# Fitting a nanobody to a bacterial immunity protein

The surface this nanobody covers combines hydrophobic side chains, exposed backbone and several charged residues, drawn from helices and neighboring loops. It belongs to a contact-dependent growth inhibition system immunity protein from Actinomycetes.

Target: MTAAPDPRRSVEQLTRSHWPDPPPGATRLVTVAHALRRRPVGELTVEQLRLLIGQRIDLPHLLPLALRVLRADPLAEGDLYPGDLLAAVLRCTAEDWSGCPGAEAEVRELARTSGIRP

Starting nanobody: QVQLVESGGGLVQPGGSLRLSCAASGFTSSIHGMAWFRQAPGKEREGVSWLYKVFDRTTYVDSVKDRFTISRHNANNTVYLQMNMLKPEDTAIYYCAASRGLGGTKSPEDYDYWGQGTQVTVSS

The two are predicted to dock like this:
Amino acid sequence: MTAAPDPRRSVEQLTRSHWPDPPPGATRLVTVAHALRRRPVGELTVEQLRLLIGQRIDLPHLLPLALRVLRADPLAEGDLYPGDLLAAVLRCTAEDWSGCPGAEAEVRELARTSGIRP
Amino acid sequence: QVQLVESGGGLVQPGGSLRLSCAASGFTSSIHGMAWFRQAPGKEREGVSWLYKVFDRTTYVDSVKDRFTISRHNANNTVYLQMNMLKPEDTAIYYCAASRGLGGTKSPEDYDYWGQGTQVTVSS
Repeated sequence: MTAAPDPRRSVEQLTRSHWPDPPPGATRLVTVAHALRRRPVGELTVEQLRLLIGQRIDLPHLLPLALRVLRADPLAEGDLYPGDLLAAVLRCTAEDWSGCPGAEAEVRELARTSGIRP
Repeated sequence: QVQLVESGGGLVQPGGSLRLSCAASGFTSSIHGMAWFRQAPGKEREGVSWLYKVFDRTTYVDSVKDRFTISRHNANNTVYLQMNMLKPEDTAIYYCAASRGLGGTKSPEDYDYWGQGTQVTVSS
């Protein structure tokens, strides 16, 4: 269990991994992902968190944040349906969890008790 | 849609206390940041206190630090502002605000839902 990050810091700052600007003609998804990495994590919405996790971006920092959201509300909802964040997190693979010890078991228990499936 | 309803305002003498309540209803599962703002006559709306549940953090504007306490009761979707040692300078309309952002900034434009406000008057 890690301490909560400073909500004023972006994932780019937390990872110290600076992506170059997207190339001209980049897709909307690529452009949005680059912008969200520079956004303070406290300004992210559940939908934006769901999007980044679905793209497997910066999971060692974003999965613990998602767990904090899901502990407070397993049915936390982005733009799709109640529990869509938990569903996105459940689609992570064993490799995705390697930086987050114990998190996979906790997520699966939340899914079991809430009835949410990937 | 989320609705916010403030209560608990009133007239109090300097040095007194009030407890404001903000009850949230509707799609509250999308709400993760909550805050209190205030607006005194002739002044701009200013932030008072912010609650970032996901980040396990509360913050306060310097002028109310150690006198005001923000808290949340998850079971009834209610946020409170305990105001102690009230001063005439605390006189204002107090607004509850909520954000879909996980913690948000201190800026009013980052808050998606607003209550209609409750008046607090600190006077002899």

Every structure and outcome here is a computational prediction, with nothing measured at the bench. Numbering is sequential along each chain, not an antibody scheme. All mutations are in the binder, and each mutant is built on the running best and compared with it.

## 1. F55I/R57S/T105Y

F55I/R57S/T105Y is strongly disfavored by the calculation. In the starting CDR2, F55 lies against target A4, P5, P7, V41, G42 and L65, while binder R57 forms a salt bridge with target D6. In CDR3, T105 touches target E43. The mutant cannot be placed reliably, and no single mutation can be blamed.

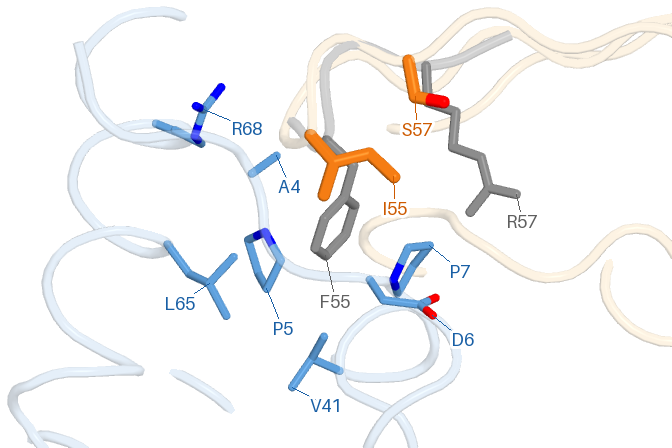
F55I and R57S near target P5, D6, P7 and L65, with old side chains gray, new ones orange and target residues blue. Only one of the repeated predictions is pictured each time, with dashes for its possible hydrogen bonds; the description keeps to bonds found in a majority of the models.

## 2. L102I

L102I, in CDR3, is predicted to be deleterious. Both residues make backbone hydrogen bonds with target G42 and L44. Leucine, however, rests against target L44, L65 and V69, whereas isoleucine meets V41, G42 and V69. Branching closer to the backbone probably fits this hydrophobic patch less well. The starting design remains the running best.

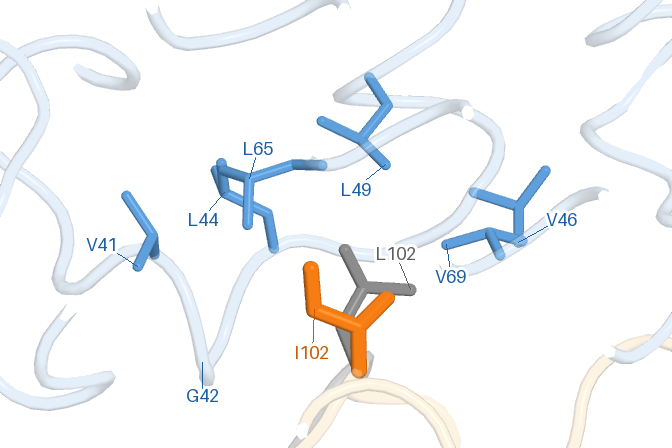
L102I among target V41, L44, L65 and V69.

## 3. Y52F

The calculation favors Y52F, which is carried forward. This CDR2 position has no steady target contact with or without its hydroxyl. Elsewhere, binder S29 gains a hydrogen bond to target D73, binder D56 gains a salt bridge with target R68, and binder T105 leaves target E43. The benefit looks indirect, perhaps arising from how the loops settle.

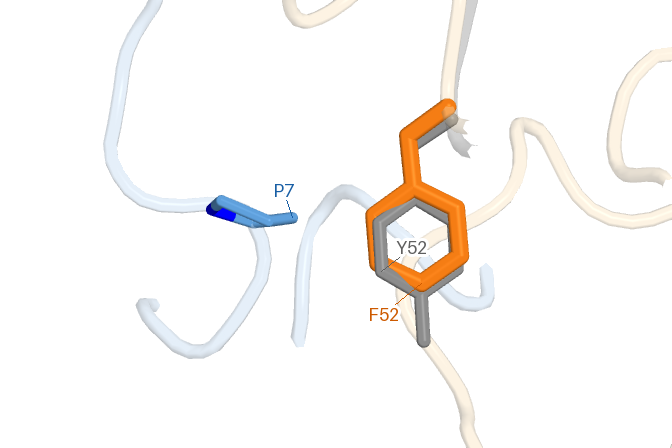
Y52F shown with target P7.

## 4. F55I/G101R/G103K

F55I/G101R/G103K is predicted to be strongly deleterious. It removes the CDR2 ring that covers target P7 and L65, and enlarges two CDR3 glycines lying near target G42. No convincing complex emerges. Lost packing or crowding of the backbone hydrogen bonds could each contribute.

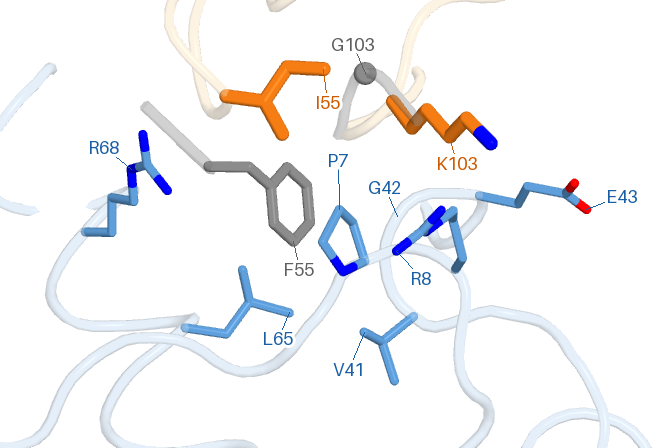
F55I and G103K near target P7, G42, E43 and L65.

## 5. F27Y/G101D/L102P

The calculation heavily disfavors F27Y/G101D/L102P, leaving the binder's position uncertain. Proline lacks an amide hydrogen, so it may disrupt the backbone pairing of binder L102 with target G42 and L44. The aspartate also puts negative charge near target E43, and the CDR1 mutation alters a residue touching target E77. These effects cannot be separated.

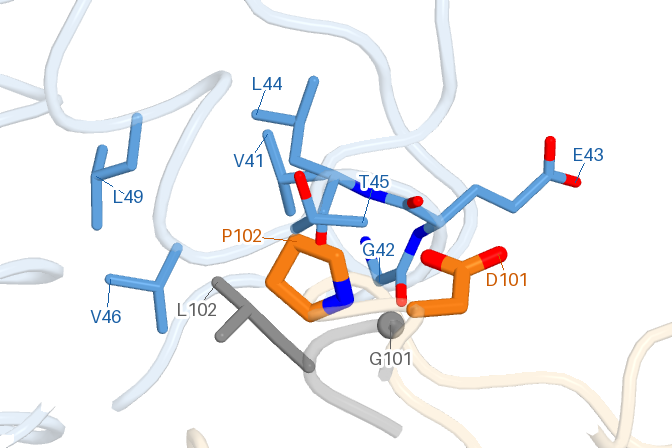
L102P and G101D laid onto the earlier design's pose, beside target G42, E43 and L44.

## 6. G101L

G101L is predicted to be beneficial and joins Y52F in the running best. The CDR3 glycine only grazes target G42 through T45, while leucine settles against target E43, plausibly along the nonpolar stem of that side chain. Binder K53 also picks up contact with target A72.

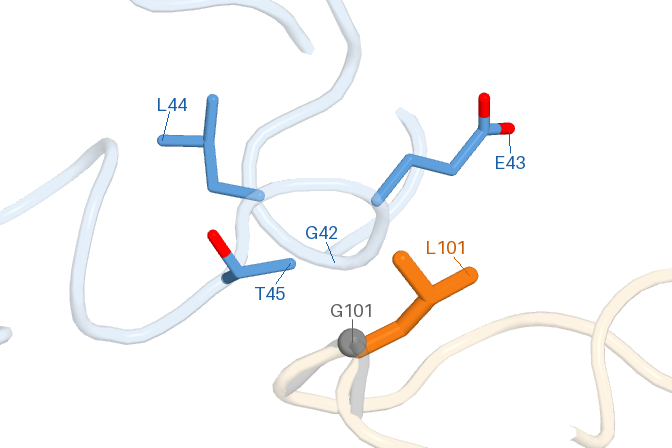
G101L alongside target G42, E43, L44 and T45.

## 7. F55A/R57A/L102T

F55A/R57A/L102T comes out strongly disfavored. It shrinks both hydrophobic residues that meet target L65 and removes the salt bridge to target D6. The nanobody adopts a different pose, with its A57 against target Y81 and its T102 hydrogen bonded to target R91. Presumably too little remains to hold the original arrangement.

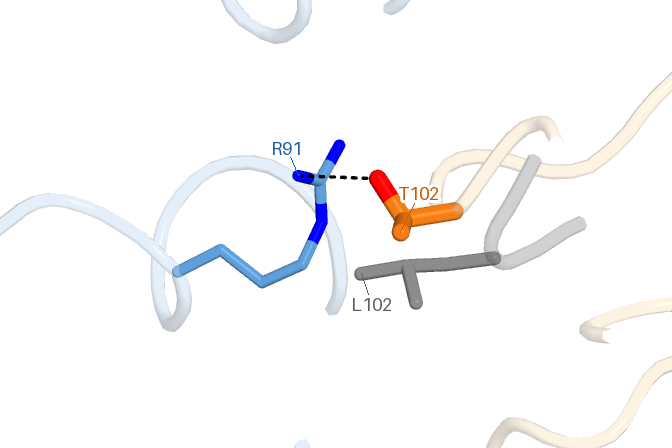
L102T near target R91, with the old binder laid onto the new pose.

## 8. L101R

L101R is predicted to be neutral, so leucine stays. Arginine keeps the packing against target E43 and adds a hydrogen bond to its backbone, but approaches the positive charge of target R39. The gain and the repulsion may cancel.

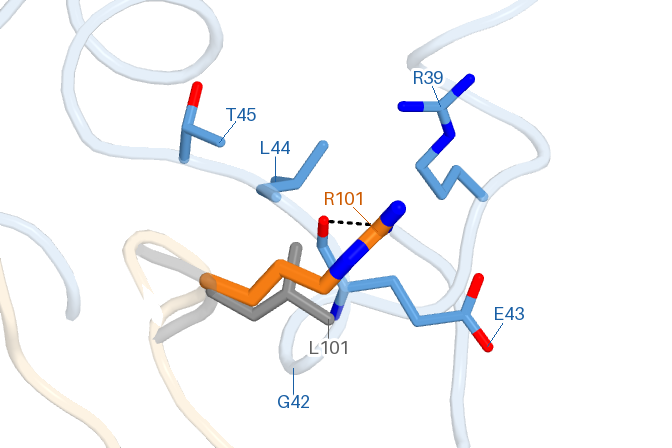
L101R beside target R39 and E43.

## 9. H32Y/D56G/L101G

For H32Y/D56G/L101G, the predicted effect is strongly deleterious. The CDR1 tyrosine retains histidine's contact with target V46 and also reaches V69. The glycines, though, give up the salt bridge to target R68 and the packing against E43, and binder S29 loses its hydrogen bonds to target D73 and E77. Those losses probably outweigh anything tyrosine offers.

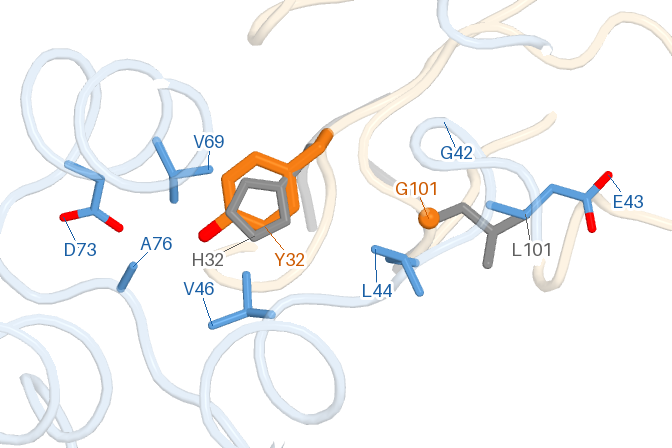
L101G and H32Y with target E43, V46 and V69.

## 10. V54L/L101V/G103I

V54L/L101V/G103I is heavily disfavored by the calculation. Beforehand, V54 in CDR2 touches target V69 and hydrogen bonds through its backbone to target R68, while binder L101 and G103 meet target E43 and G42, respectively. Reshaping all three may cause crowding, but there is no trustworthy pose to check that against.

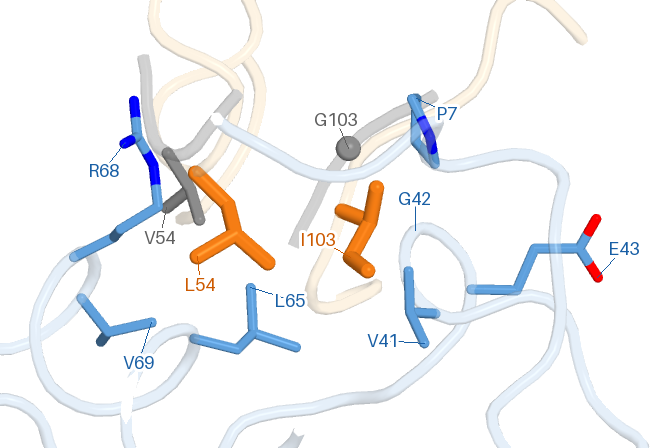
V54L and G103I laid onto the earlier design's pose, near target G42, R68 and V69.

## 11. F55M

F55M alone is predicted to be strongly deleterious. Of the broad patch under the phenylalanine, methionine retains only target P7 and L65. The salt bridge from binder D56 to target R68 also disappears, as does the backbone bond from binder S29 to target E77. A flexible chain apparently cannot replace the flat, rigid ring.

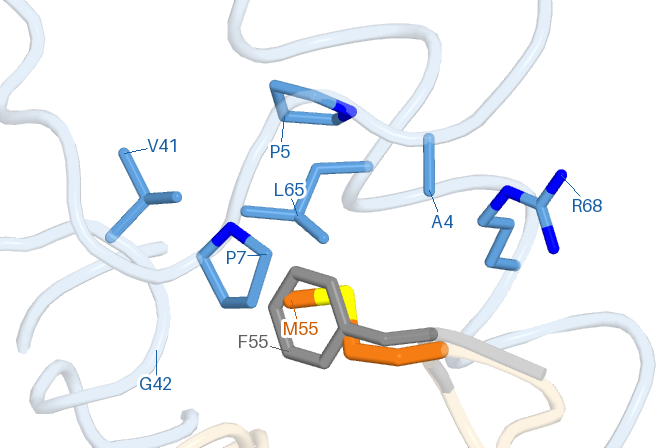
F55M among target P5, P7, V41 and L65.

## 12. F55L

The calculation disfavors F55L. Leucine reaches target P5 and P7 but misses A4, V41, G42 and L65. Binder D56 again loses target R68, and binder L102 loses target V69. Together with methionine, this suggests that position 55 needs aromatic shape as well as hydrophobicity.

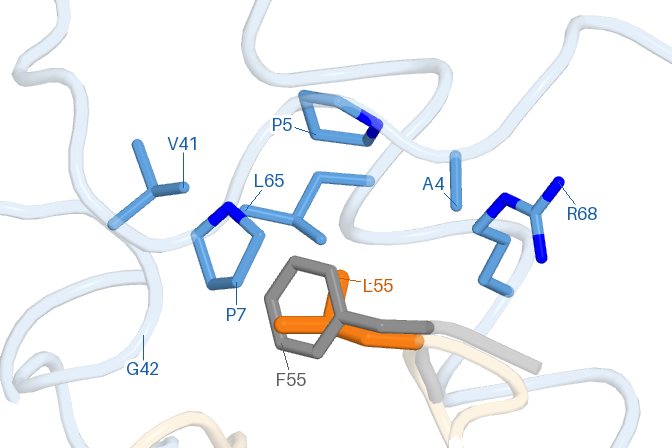
F55L with target P5, P7, V41 and L65.

## 13. L101I

L101I is predicted to be deleterious. Both isomers lie against target E43, so the contacts do not explain the difference. Since arginine is tolerated, one possibility is that this loop prefers a side chain without a beta branch.

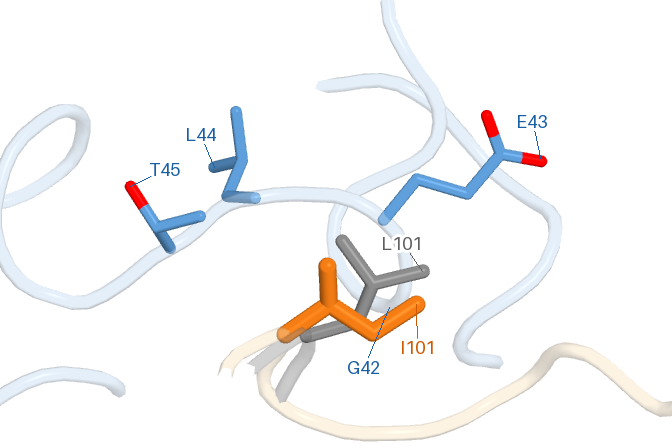
L101I next to target E43 and T45.

## 14. K53E/R57I/R100K

K53E/R57I/R100K is favored by the calculation, and all three mutations enter the running best. In CDR2, E53 drops lysine's contact with target A72. Binder I57 still touches target P7, shedding both the salt bridge to target D6 and a like-charge approach to target R8. In CDR3, either residue at 100 only brushes target L44 through V46. Reduced repulsion may help, but no mutation is tested alone.

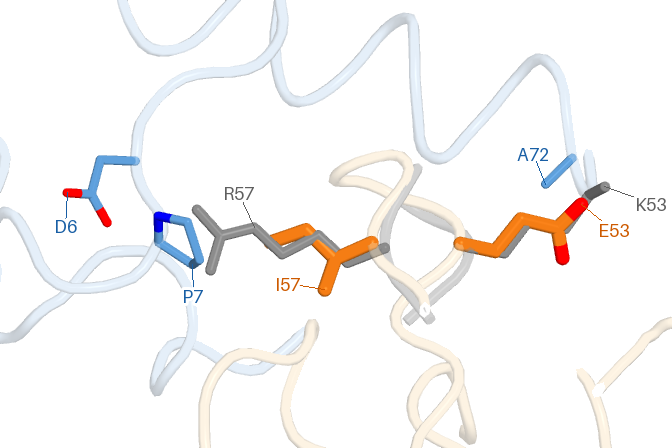
R57I and K53E with target D6, P7 and A72.

## 15. E53K/D56G/L101G

The prediction for E53K/D56G/L101G is strongly deleterious. Lysine recovers target A72, but the glycines forfeit the bridge to target R68 and the packing against E43. Binder S29 also disengages from target D73, A76 and E77. Mutant 9 shares D56G/L101G and fares similarly, which casts suspicion on that pair.

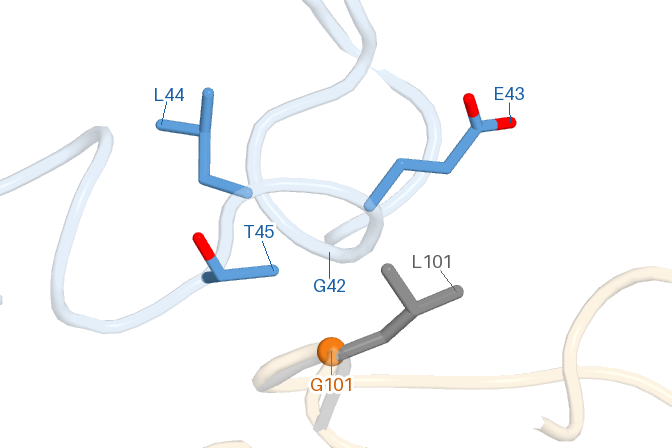
L101G beside target G42 through T45.

## 16. V54D

The calculation strongly disfavors V54D. Valine sits against the nonpolar target V69, where burying a carboxylate would likely be costly. The nanobody instead takes another pose, in which the aspartate touches target A87 and pairs with target R91. A new salt bridge need not signal a better design.

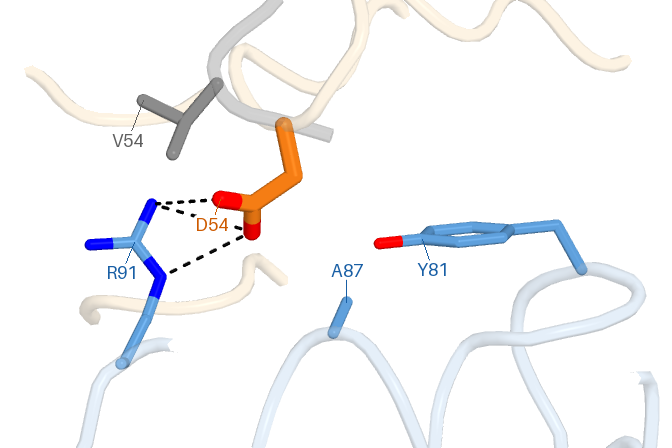
V54D near target Y81, A87 and R91, with the old binder laid onto the new pose.

## 17. V54Q/K100N/L101K

V54Q/K100N/L101K is predicted to be highly deleterious, leaving the running best unchanged. Polar residues replace the hydrophobic ones facing target V69 and E43, and the peripheral binder position 100 loses its charge. No dependable pose results. Trouble at 54 would agree with V54D, though it is not isolated here.

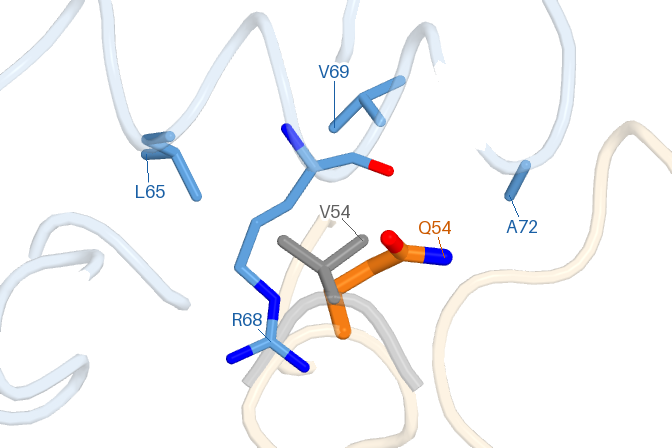
V54Q near target L65, R68, V69 and A72.

## What this target wants from a binder

The overall best design carries Y52F/K53E/R57I/R100K/G101L. The calculation strongly favors it over the start and predicts its interface with confidence.

Final nanobody: QVQLVESGGGLVQPGGSLRLSCAASGFTSSIHGMAWFRQAPGKEREGVSWLFEVFDITTYVDSVKDRFTISRHNANNTVYLQMNMLKPEDTAIYYCAASKLLGGTKSPEDYDYWGQGTQVTVSS

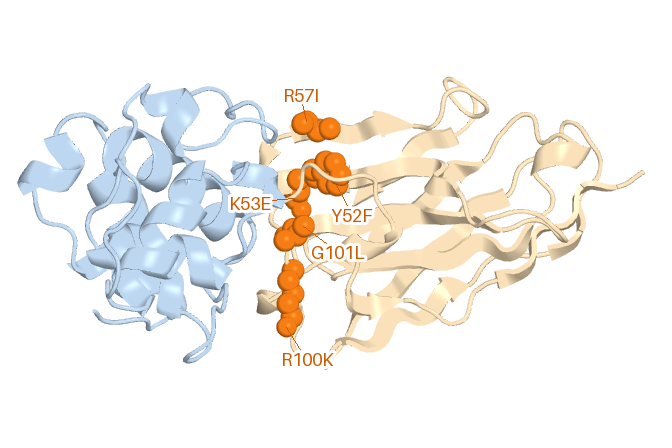
The final complex, with the target pale blue, the binder pale orange and side chains that differ from the start as orange spheres.

The predictions favor a hydrophobic center with specific shapes: phenylalanine at binder 55 across target P5, P7, V41 and L65, leucine at binder 102 against target L44, L65 and V69, and valine at binder 54 on target V69. The backbone of binder L102 and G103 pairs with target G42, and L102 also with target L44. Glycine looks safest at 103, although it is only replaced in combinations.

Around that center, the favored designs pair binder D56 with target R68 and binder S29 with target D73 and E77. Leucine or arginine at binder 101 covers target E43, and phenylalanine at binder 52 seems to help indirectly. The salt bridge to target D6 appears dispensable.

The predictions argue against aliphatic replacements at binder 55, a negative charge at 54, isoleucine at 101 or 102, and stripping 56 and 101 back to glycine together.